The starting design was an 82-residue helical minibinder modelled against an RNA-binding S4 domain-containing protein from Bacteroidota. Every structure and outcome here came from computation, not from an assay.

Target: MRIDKYTWVVRLFKTRTLATKACDAEKVKLNGVFVKPSKLIAVGDEISVKIILIWRSFKVLDIPKSRIGAKLVNQYLLETTTAADLQLLEEVQQQQHQNKLLGIKGRPTKKVRRDLDKLND

Starting binder: HDDESEDREILLSLIDVAIRRVDRDPGNEAALRFFKDIILYAKQTYPDEDESRRIFRNIRDRIEESKNAELLLRILDEALSQ

The predicted pose of the binder on its target:
């Protein structure tokens, strides 16, 4: 299976087009090497994907026939990301949820009001 | 739709995490370097004048809420002066 298809079917990307663009933008590695979106993957390969400054890494456990449900992802991928980067990703996710809530209600109103005032710009 | 908007939200959340780490321990050189790396990433990622102005205004607003705002503003200004 092509790496751009695989990373999409295992839900690392929302669309196949995003997976292809990520390969072309050097945001995807196969076994530590930047690859074209057409590169074929095999069971036992390591795939890395970049989120801004953070690399997530995975071992390929199996190759599905088609896009899988989110609850099945751990049957196909084993996360091998460093513990420090996993902790950072968790903190970022928690912070994104807090920022979404605070952008509506709870954090300093000065920032929220300024963001709202810019909606017509 | 808004992959660029999602990247900005992640970037701003990274800044918030970095500021919180510095506020916990302002002597932590790894936290200070992480903050600086995010600034340098943002500078390179948003070269357009309007986008750059908006992203760095948001970053400055977040820094102003920190107990270490003077230190973080100094790091910001040094990173942007390169």
């Amino acid at each position: 299976m092509r790496i751009d298809k695989y990373t999409w079917v295992v839900r690392l990307f929302k669309t196949r087009t995003l997976a292809t663009k990520a390969c072309d933008a050097e945001k995807v590695k196969l076994n530590g090497v930047f690859v074209k979106p057409s590169k074929l993957i095999a069971v036992g390969d390591e795939i890395s994907v970049k989120i801004i400054l953070i690399w997530r890494s995975f071992k390929v456990l199996d190759i599905p026939k088609s896009r899988i449900g989110a609850k099945l992802v751990n049957q196909y991928l084993l996360e091998t990301t460093t513990a420090a980067d996993l902790q950072l990703l968790e903190e970022v996710q928690q912070q994104q949820h807090q920022n979404k809530l605070l952008g509506i209600k709870g954090r300093p109103t000065k920032k929220v009001r300024r963001d709202l005032d810019k909606l017509n710009d | 739709h808004d992959d660029e908007s999602e990247d900005r939200e992640i970037l701003l959340s990274l800044i918030d995490v970095a500021i919180r780490r510095v506020d916990r321990d302002p002597g932590n050189e790894a936290a200070l370097r992480f903050f600086k790396d995010i600034i340098l990433y943002a500078k390179q990622t948003y070269p357009d004048e309007d986008e750059s102005r908006r992203i760095f205004r948001n970053i400055r607003d977040r820094i102003e809420e920190s107990k270490n705002a003077e230190l973080l503003l100094r790091i910001l200004d040094e990173a942007l002066s390169q």

The binder sat mainly on its first two helices. Its Ile10, Leu11, Leu14, Ile38 and Tyr41 gathered around the target's Ile52–Leu53 loop, while its Leu14, Val17 and Phe34 lay against a target helix carrying Leu88, Glu91 and Val92. Farther along that helix, binder Ser13, Asp16 and Arg20 met target Gln95, and Asp16 also hydrogen-bonded to target Asn99. Salt bridges joined binder Glu6, Arg21 and Glu65 to target Lys14, Glu91 and Arg107, respectively, and binder Asp3 rested on target Leu18.

Each mutant was built on, and compared with, the best design so far, called the template.

## Mutant 1: L80F

L80F left predicted binding about the same. This helix 4 position made no lasting target contact as leucine or as phenylalanine. The pose shifted without benefit, and the starting design remained the template.

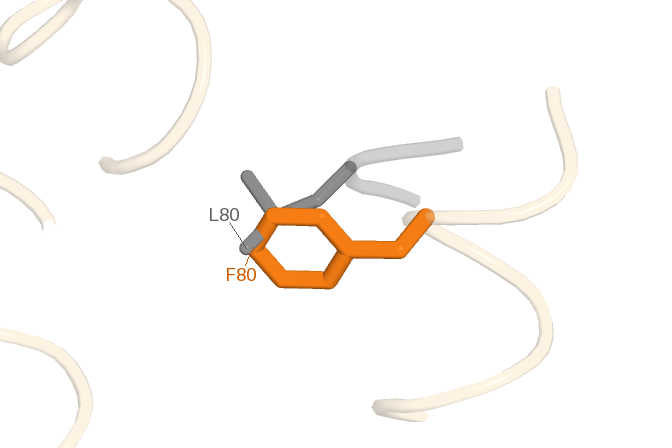
L80F, with no target residue near enough to draw; close-ups show the old side chain in gray, the new in orange and target residues in blue. Here and below, any dashes link polar atoms that lie close in one sampled model; the discussion ignores those that don't recur across predictions.

## Mutant 2: N58R

With N58R, the binder was predicted to bind about as tightly as before. Asn58, on helix 3, had no consistent target contact, and the longer arginine only grazed the target's Lys105. It was not kept.

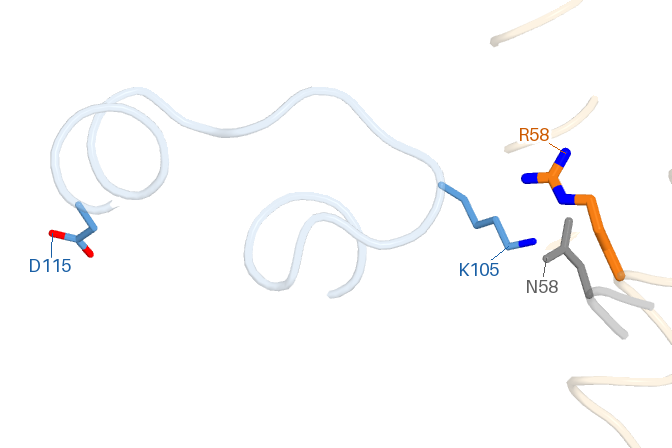
N58R beside target Lys105 and Asp115.

## Mutant 3: S13N and R21M

S13N and R21M together were predicted to bind much more weakly, and the mutant had no reliable pose. In the template's helix 1, Ser13 lay against target Gln95 and Arg21 formed a salt bridge with target Glu91. Methionine cannot supply that charge, and asparagine needs more room than serine. Either could have caused the loss, and both were dropped.

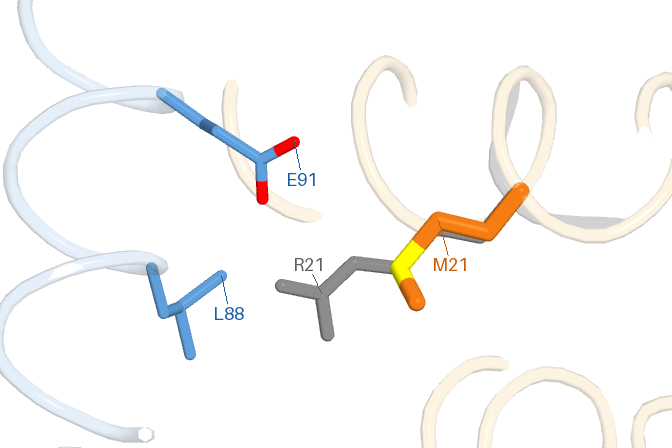
R21M laid onto the template's pose, with target Leu88 and Glu91.

## Mutant 4: N58G

N58G made no appreciable difference to predicted binding. Neither asparagine nor glycine held a contact with the target, so removing the side chain apparently cost the interface little. The template stayed.

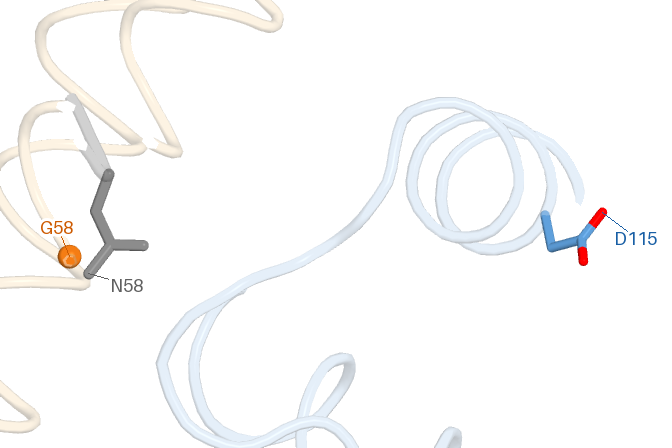
N58G near target Asp115.

## Mutant 5: R21G and Y41I

The pair R21G and Y41I was predicted to bind far more weakly, with no dependable placement on the target. Glycine removed the side chain that paired with target Glu91, and it also tends to destabilize helices. Isoleucine replaced the helix 2 ring that had covered target Ile52 and Leu53. The two effects could not be separated, and neither substitution was kept.

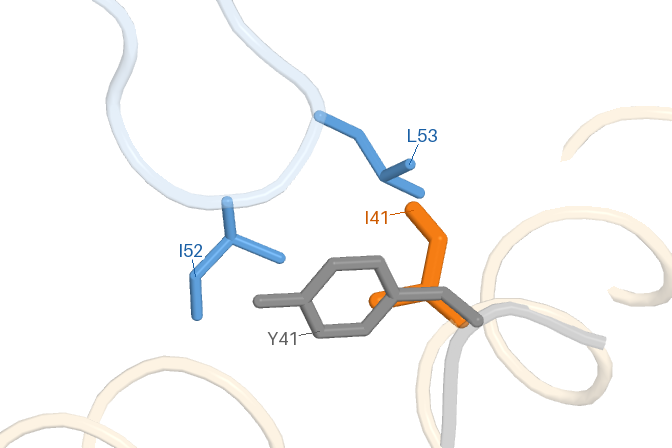
Y41I laid onto the template's pose, with target Ile52 and Leu53.

## Mutant 6: S13A

S13A was predicted to bind more tightly. Ser13 had rested against the target's Gln95, whereas alanine contacted both Gln95 and Gln96. A small methyl group probably suited this close approach between helices, having no hydroxyl to satisfy, and alanine also favors helical structure. This mutant became the template.

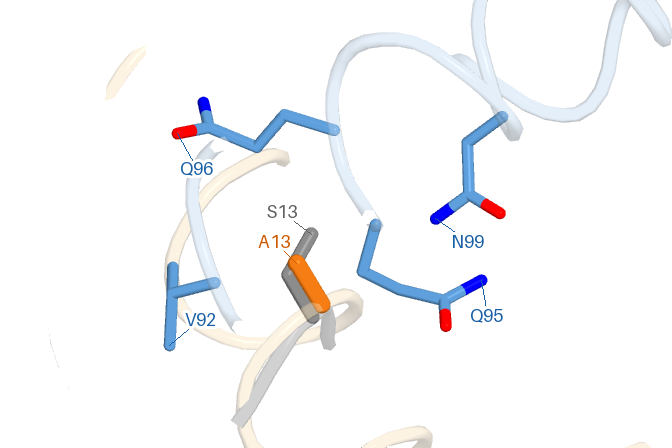
S13A among target Val92, Gln95, Gln96 and Asn99.

## Mutant 7: D16N

Predicted binding was essentially unchanged by D16N. The neutral amide stayed against target Gln95 but lost aspartate's hydrogen bond to target Asn99. Elsewhere, binder Leu11 and Leu14 picked up contacts with target Ile52 and Leu88 that the template lacked. Either these offset the loss or the hydrogen bond was worth little. Asp16 was retained.

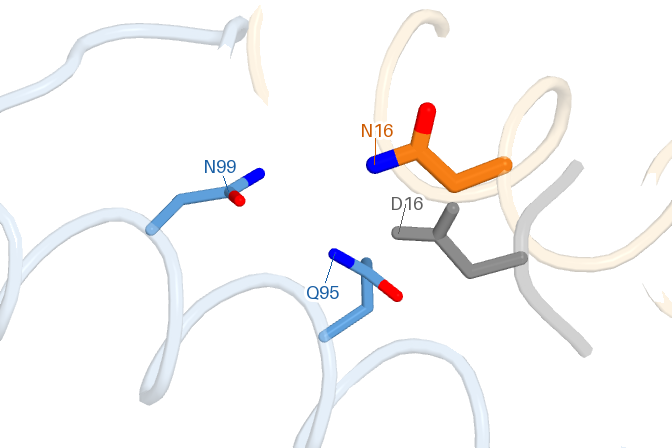
D16N with target Gln95 and Asn99.

## Mutant 8: R62K

The R62K mutant was expected to bind about as well as the template. Arg62, on helix 3, had lain against the target's Arg107, putting like charges together, while lysine made no persistent contact. Relief from repulsion may have balanced the lost packing, or neither mattered much. It was not adopted.

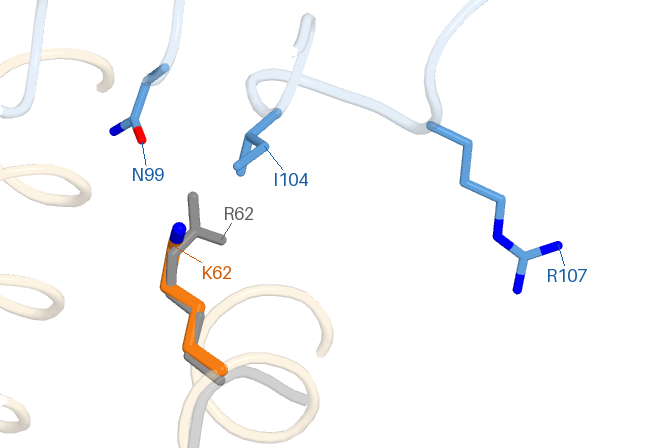
R62K near target Asn99, Ile104 and Arg107.

## Mutant 9: N58S

N58S also left predicted binding level. In this template Asn58 lay against target Arg107, but serine only brushed Gly106 and Arg107, and binder Asp61 lost its contact with Arg107 too. The target's C-terminal region seemed to contribute little, and the template was unchanged.

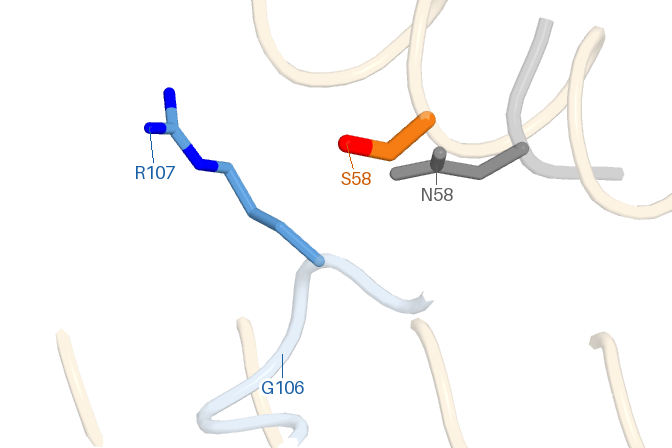
N58S beside target Gly106 and Arg107.

## Mutant 10: Y41R and E65H

Combining Y41R with E65H gave a binder predicted to bind much more weakly. Tyr41 had covered target Ile52 and Leu53, whereas arginine kept only Leu53 and brought its positive charge near target Lys50. On helix 3, Glu65 had scarcely reached target Arg107, and histidine made no lasting contact. Binder Asp61 also left Arg107, while Leu14 gained target Leu88. Position 41 looked the likelier cause, though this pair could not establish that. Both were discarded.

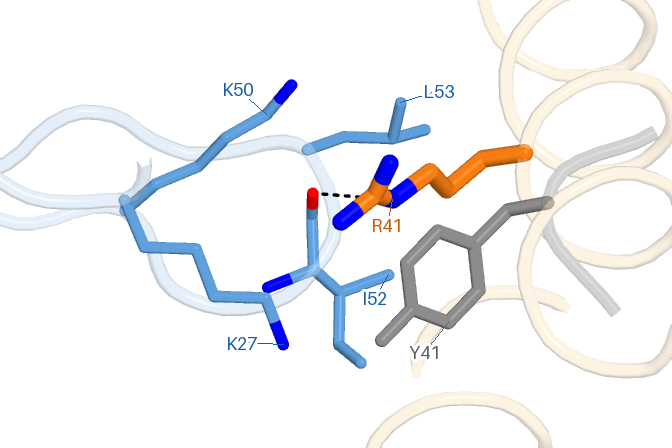
Y41R with target Lys27, Lys50, Ile52 and Leu53.

## Mutant 11: F34Y

F34Y was predicted to bind more weakly. On helix 2, phenylalanine had packed against the target's Leu88, and tyrosine reached Leu53 as well. The extra contact did not help, perhaps because it placed a polar hydroxyl among leucines that offered no hydrogen-bonding side chain. Phe34 stayed.

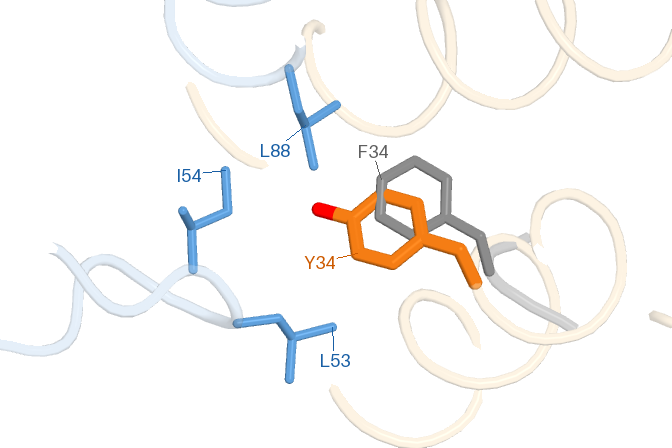
F34Y among target Leu53, Ile54 and Leu88.

## Mutant 12: D16Q and L73Y

A mutant carrying D16Q and L73Y was predicted to bind more tightly. Like aspartate, Gln16 lay against target Gln95 and hydrogen-bonded to Asn99. Position 73, on helix 4, had no regular target contact before or after, and binder Asp61 lost its contact with target Arg107. These contacts did not explain the gain. Glutamine's better helix propensity may have helped, but neither substitution was tested alone. Both entered the template.

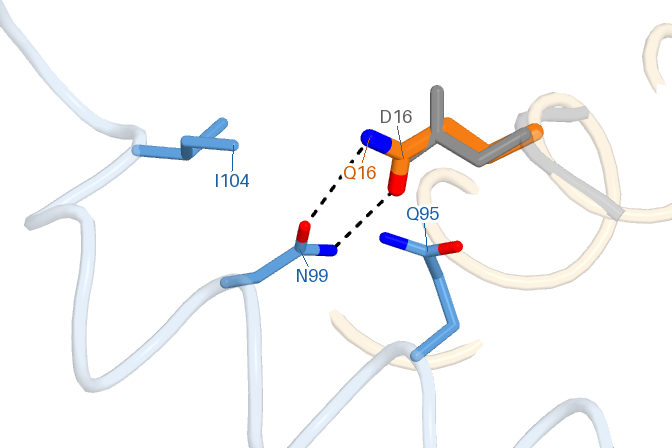
D16Q with target Gln95, Asn99 and Ile104.

## Mutant 13: E9D

E9D had no clear effect on predicted binding. Glu9, on helix 1, had formed a salt bridge with the target's Lys105, while the shorter aspartate only skimmed Gln96 and Lys105. That bridge appeared dispensable, and the substitution was not carried forward.

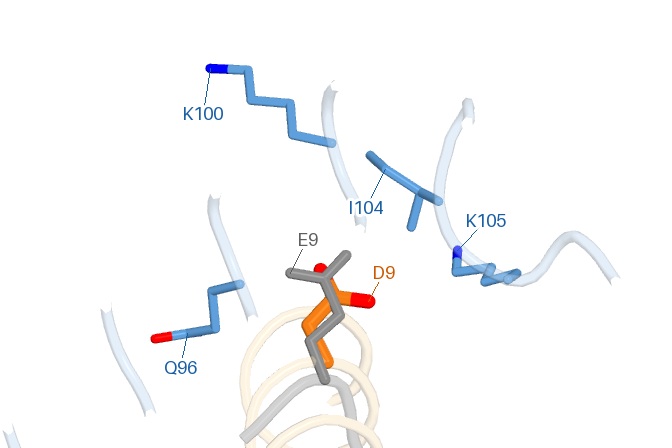
E9D near target Gln96, Lys100, Ile104 and Lys105.

## Mutant 14: I38L

With I38L, the binder was predicted to bind more tightly. Both isomers packed against the target's Leu53 from helix 2, so the new contacts lay elsewhere. Binder Leu11 met target Ile52, Leu14 met target Leu88, and Arg24 formed a salt bridge with target Glu91. Leucine branches farther from the backbone than isoleucine, which may have let helix 1 settle better, although the Leu11 and Leu14 contacts had come and gone before. This became the template.

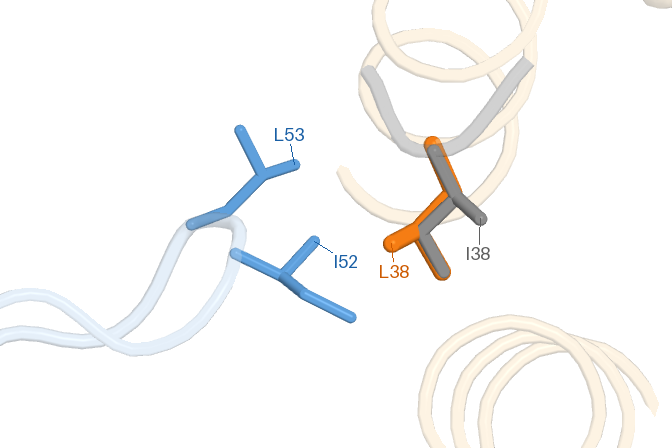
I38L against target Ile52 and Leu53.

## Mutant 15: I10L and R20K

Together, I10L and R20K were predicted to bind about as tightly as the template. Both helix 1 positions kept their roles, with Leu10 against target Ile52 and Lys20 hydrogen-bonded to target Gln95. Binder Asp3 and Leu14 lost contact with target Leu18 and Leu88, respectively, at no evident cost. The pair was tolerated but not kept.

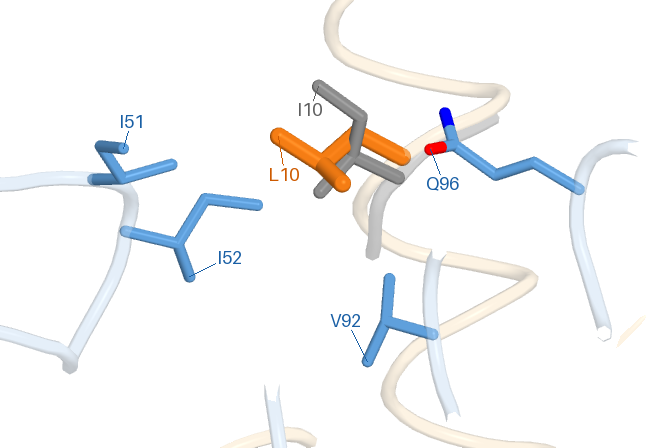
I10L among target Ile51, Ile52, Val92 and Gln96.

## Mutant 16: Y41R

Y41R on its own was predicted to bind far more weakly. Arginine gave up the tyrosine's packing on target Ile52 and Leu53 and again sat near target Lys50. The pose moved: binder Leu14 gained target Leu53, but Asp3, Glu6 and Leu11 lost their target partners Leu18, Lys14 and Ile52. Lost hydrophobic cover and charge repulsion probably both contributed, and this substitution could have accounted for mutant 10. Tyr41 was retained.

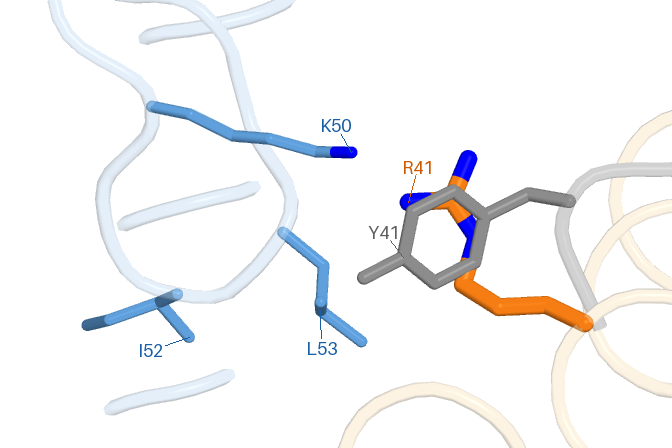
Y41R with target Lys50, Ile52 and Leu53.

## Mutant 17: D37F

The D37F mutant was predicted to bind much more weakly, and no convincing pose emerged. Asp37, on helix 2, had made only glancing contact with the target's Leu53, so the contacts did not explain a loss this large. A bulky ring may have crowded the loop's place against the binder. It was dropped.

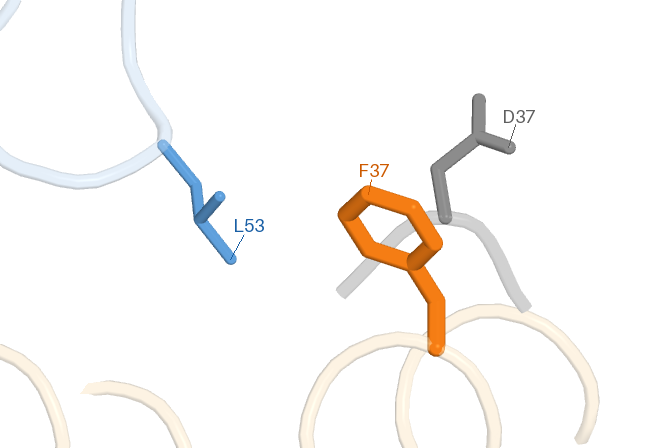
D37F beside target Leu53.

## Mutant 18: A13Q

For A13Q, the prediction was much weaker binding. Alanine had sat against target Gln95, whereas glutamine lay on Val92 and Gln96. Binder Gln16 switched its hydrogen bond from target Asn99 to Gln95, Arg21 came off target Leu88, and Leu14 gained target Ile54. The larger side chain probably disturbed the close fit of the helices, which would also be consistent with the asparagine in mutant 3. Ala13 stayed.

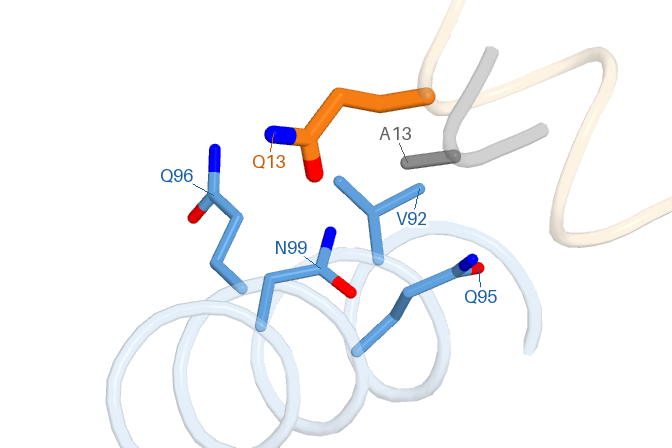
A13Q among target Val92, Gln95, Gln96 and Asn99.

## Mutant 19: R8E and E9D

R8E with E9D left predicted binding about where it was. Position 8 on helix 1 held no target contact with either charge, and both acids at position 9 only grazed target Gln96. Neither substitution was kept.

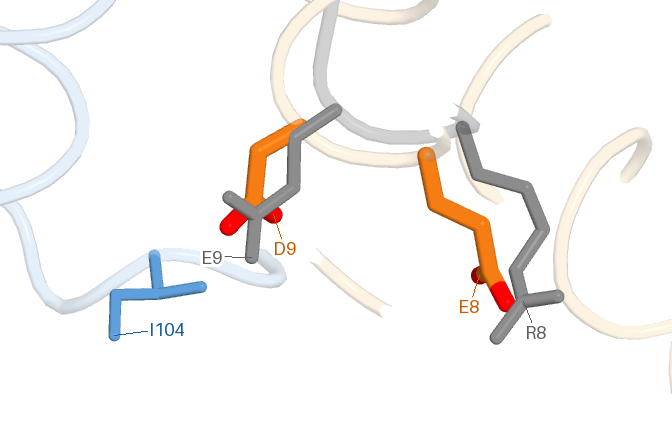
R8E and E9D near target Ile104.

## What this target wants from a binder

The best design was mutant 14, carrying S13A, D16Q, I38L and L73Y. It was predicted to bind much more tightly than the starting design, with a confidently modelled interface.

Final binder: HDDESEDREILLALIQVAIRRVDRDPGNEAALRFFKDLILYAKQTYPDEDESRRIFRNIRDRIEESKNAELLYRILDEALSQ

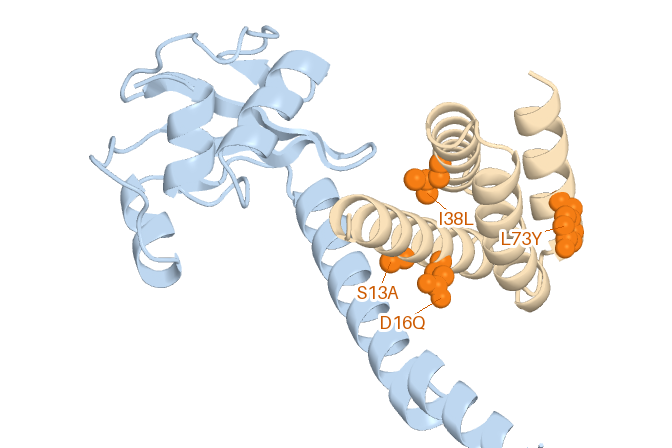
The final complex, with the target in pale blue, the binder in pale orange and side chains that differ from the start as orange spheres.

The predictions favored a hydrophobic cradle for the target's Ile52–Leu53 loop, built from binder Ile10, Leu11, Leu14, Leu38 and Tyr41. Leucine did better than isoleucine at position 38, and tyrosine did far better than arginine at 41. Against the target's helix, binder Leu14 and Val17 covered Val92, Phe34 suited Leu88 better than tyrosine did, and position 13 called for a small side chain, with alanine the best tried.

Polar binder residues bordered this core. Gln16 and Arg20 hydrogen-bonded to target Asn99 and Gln95, Arg21 and Arg24 paired with target Glu91, and Glu6 paired with target Lys14. Arg21 seemed worth preserving, although it was only ever replaced alongside another substitution. Binder positions 8, 9, 58, 62 and 80 offered little to gain or lose.

The predictions argued against bulk at binder positions 13 and 37, a hydroxyl on the ring at 34, and a positive charge at 41 beside the target's Lys50.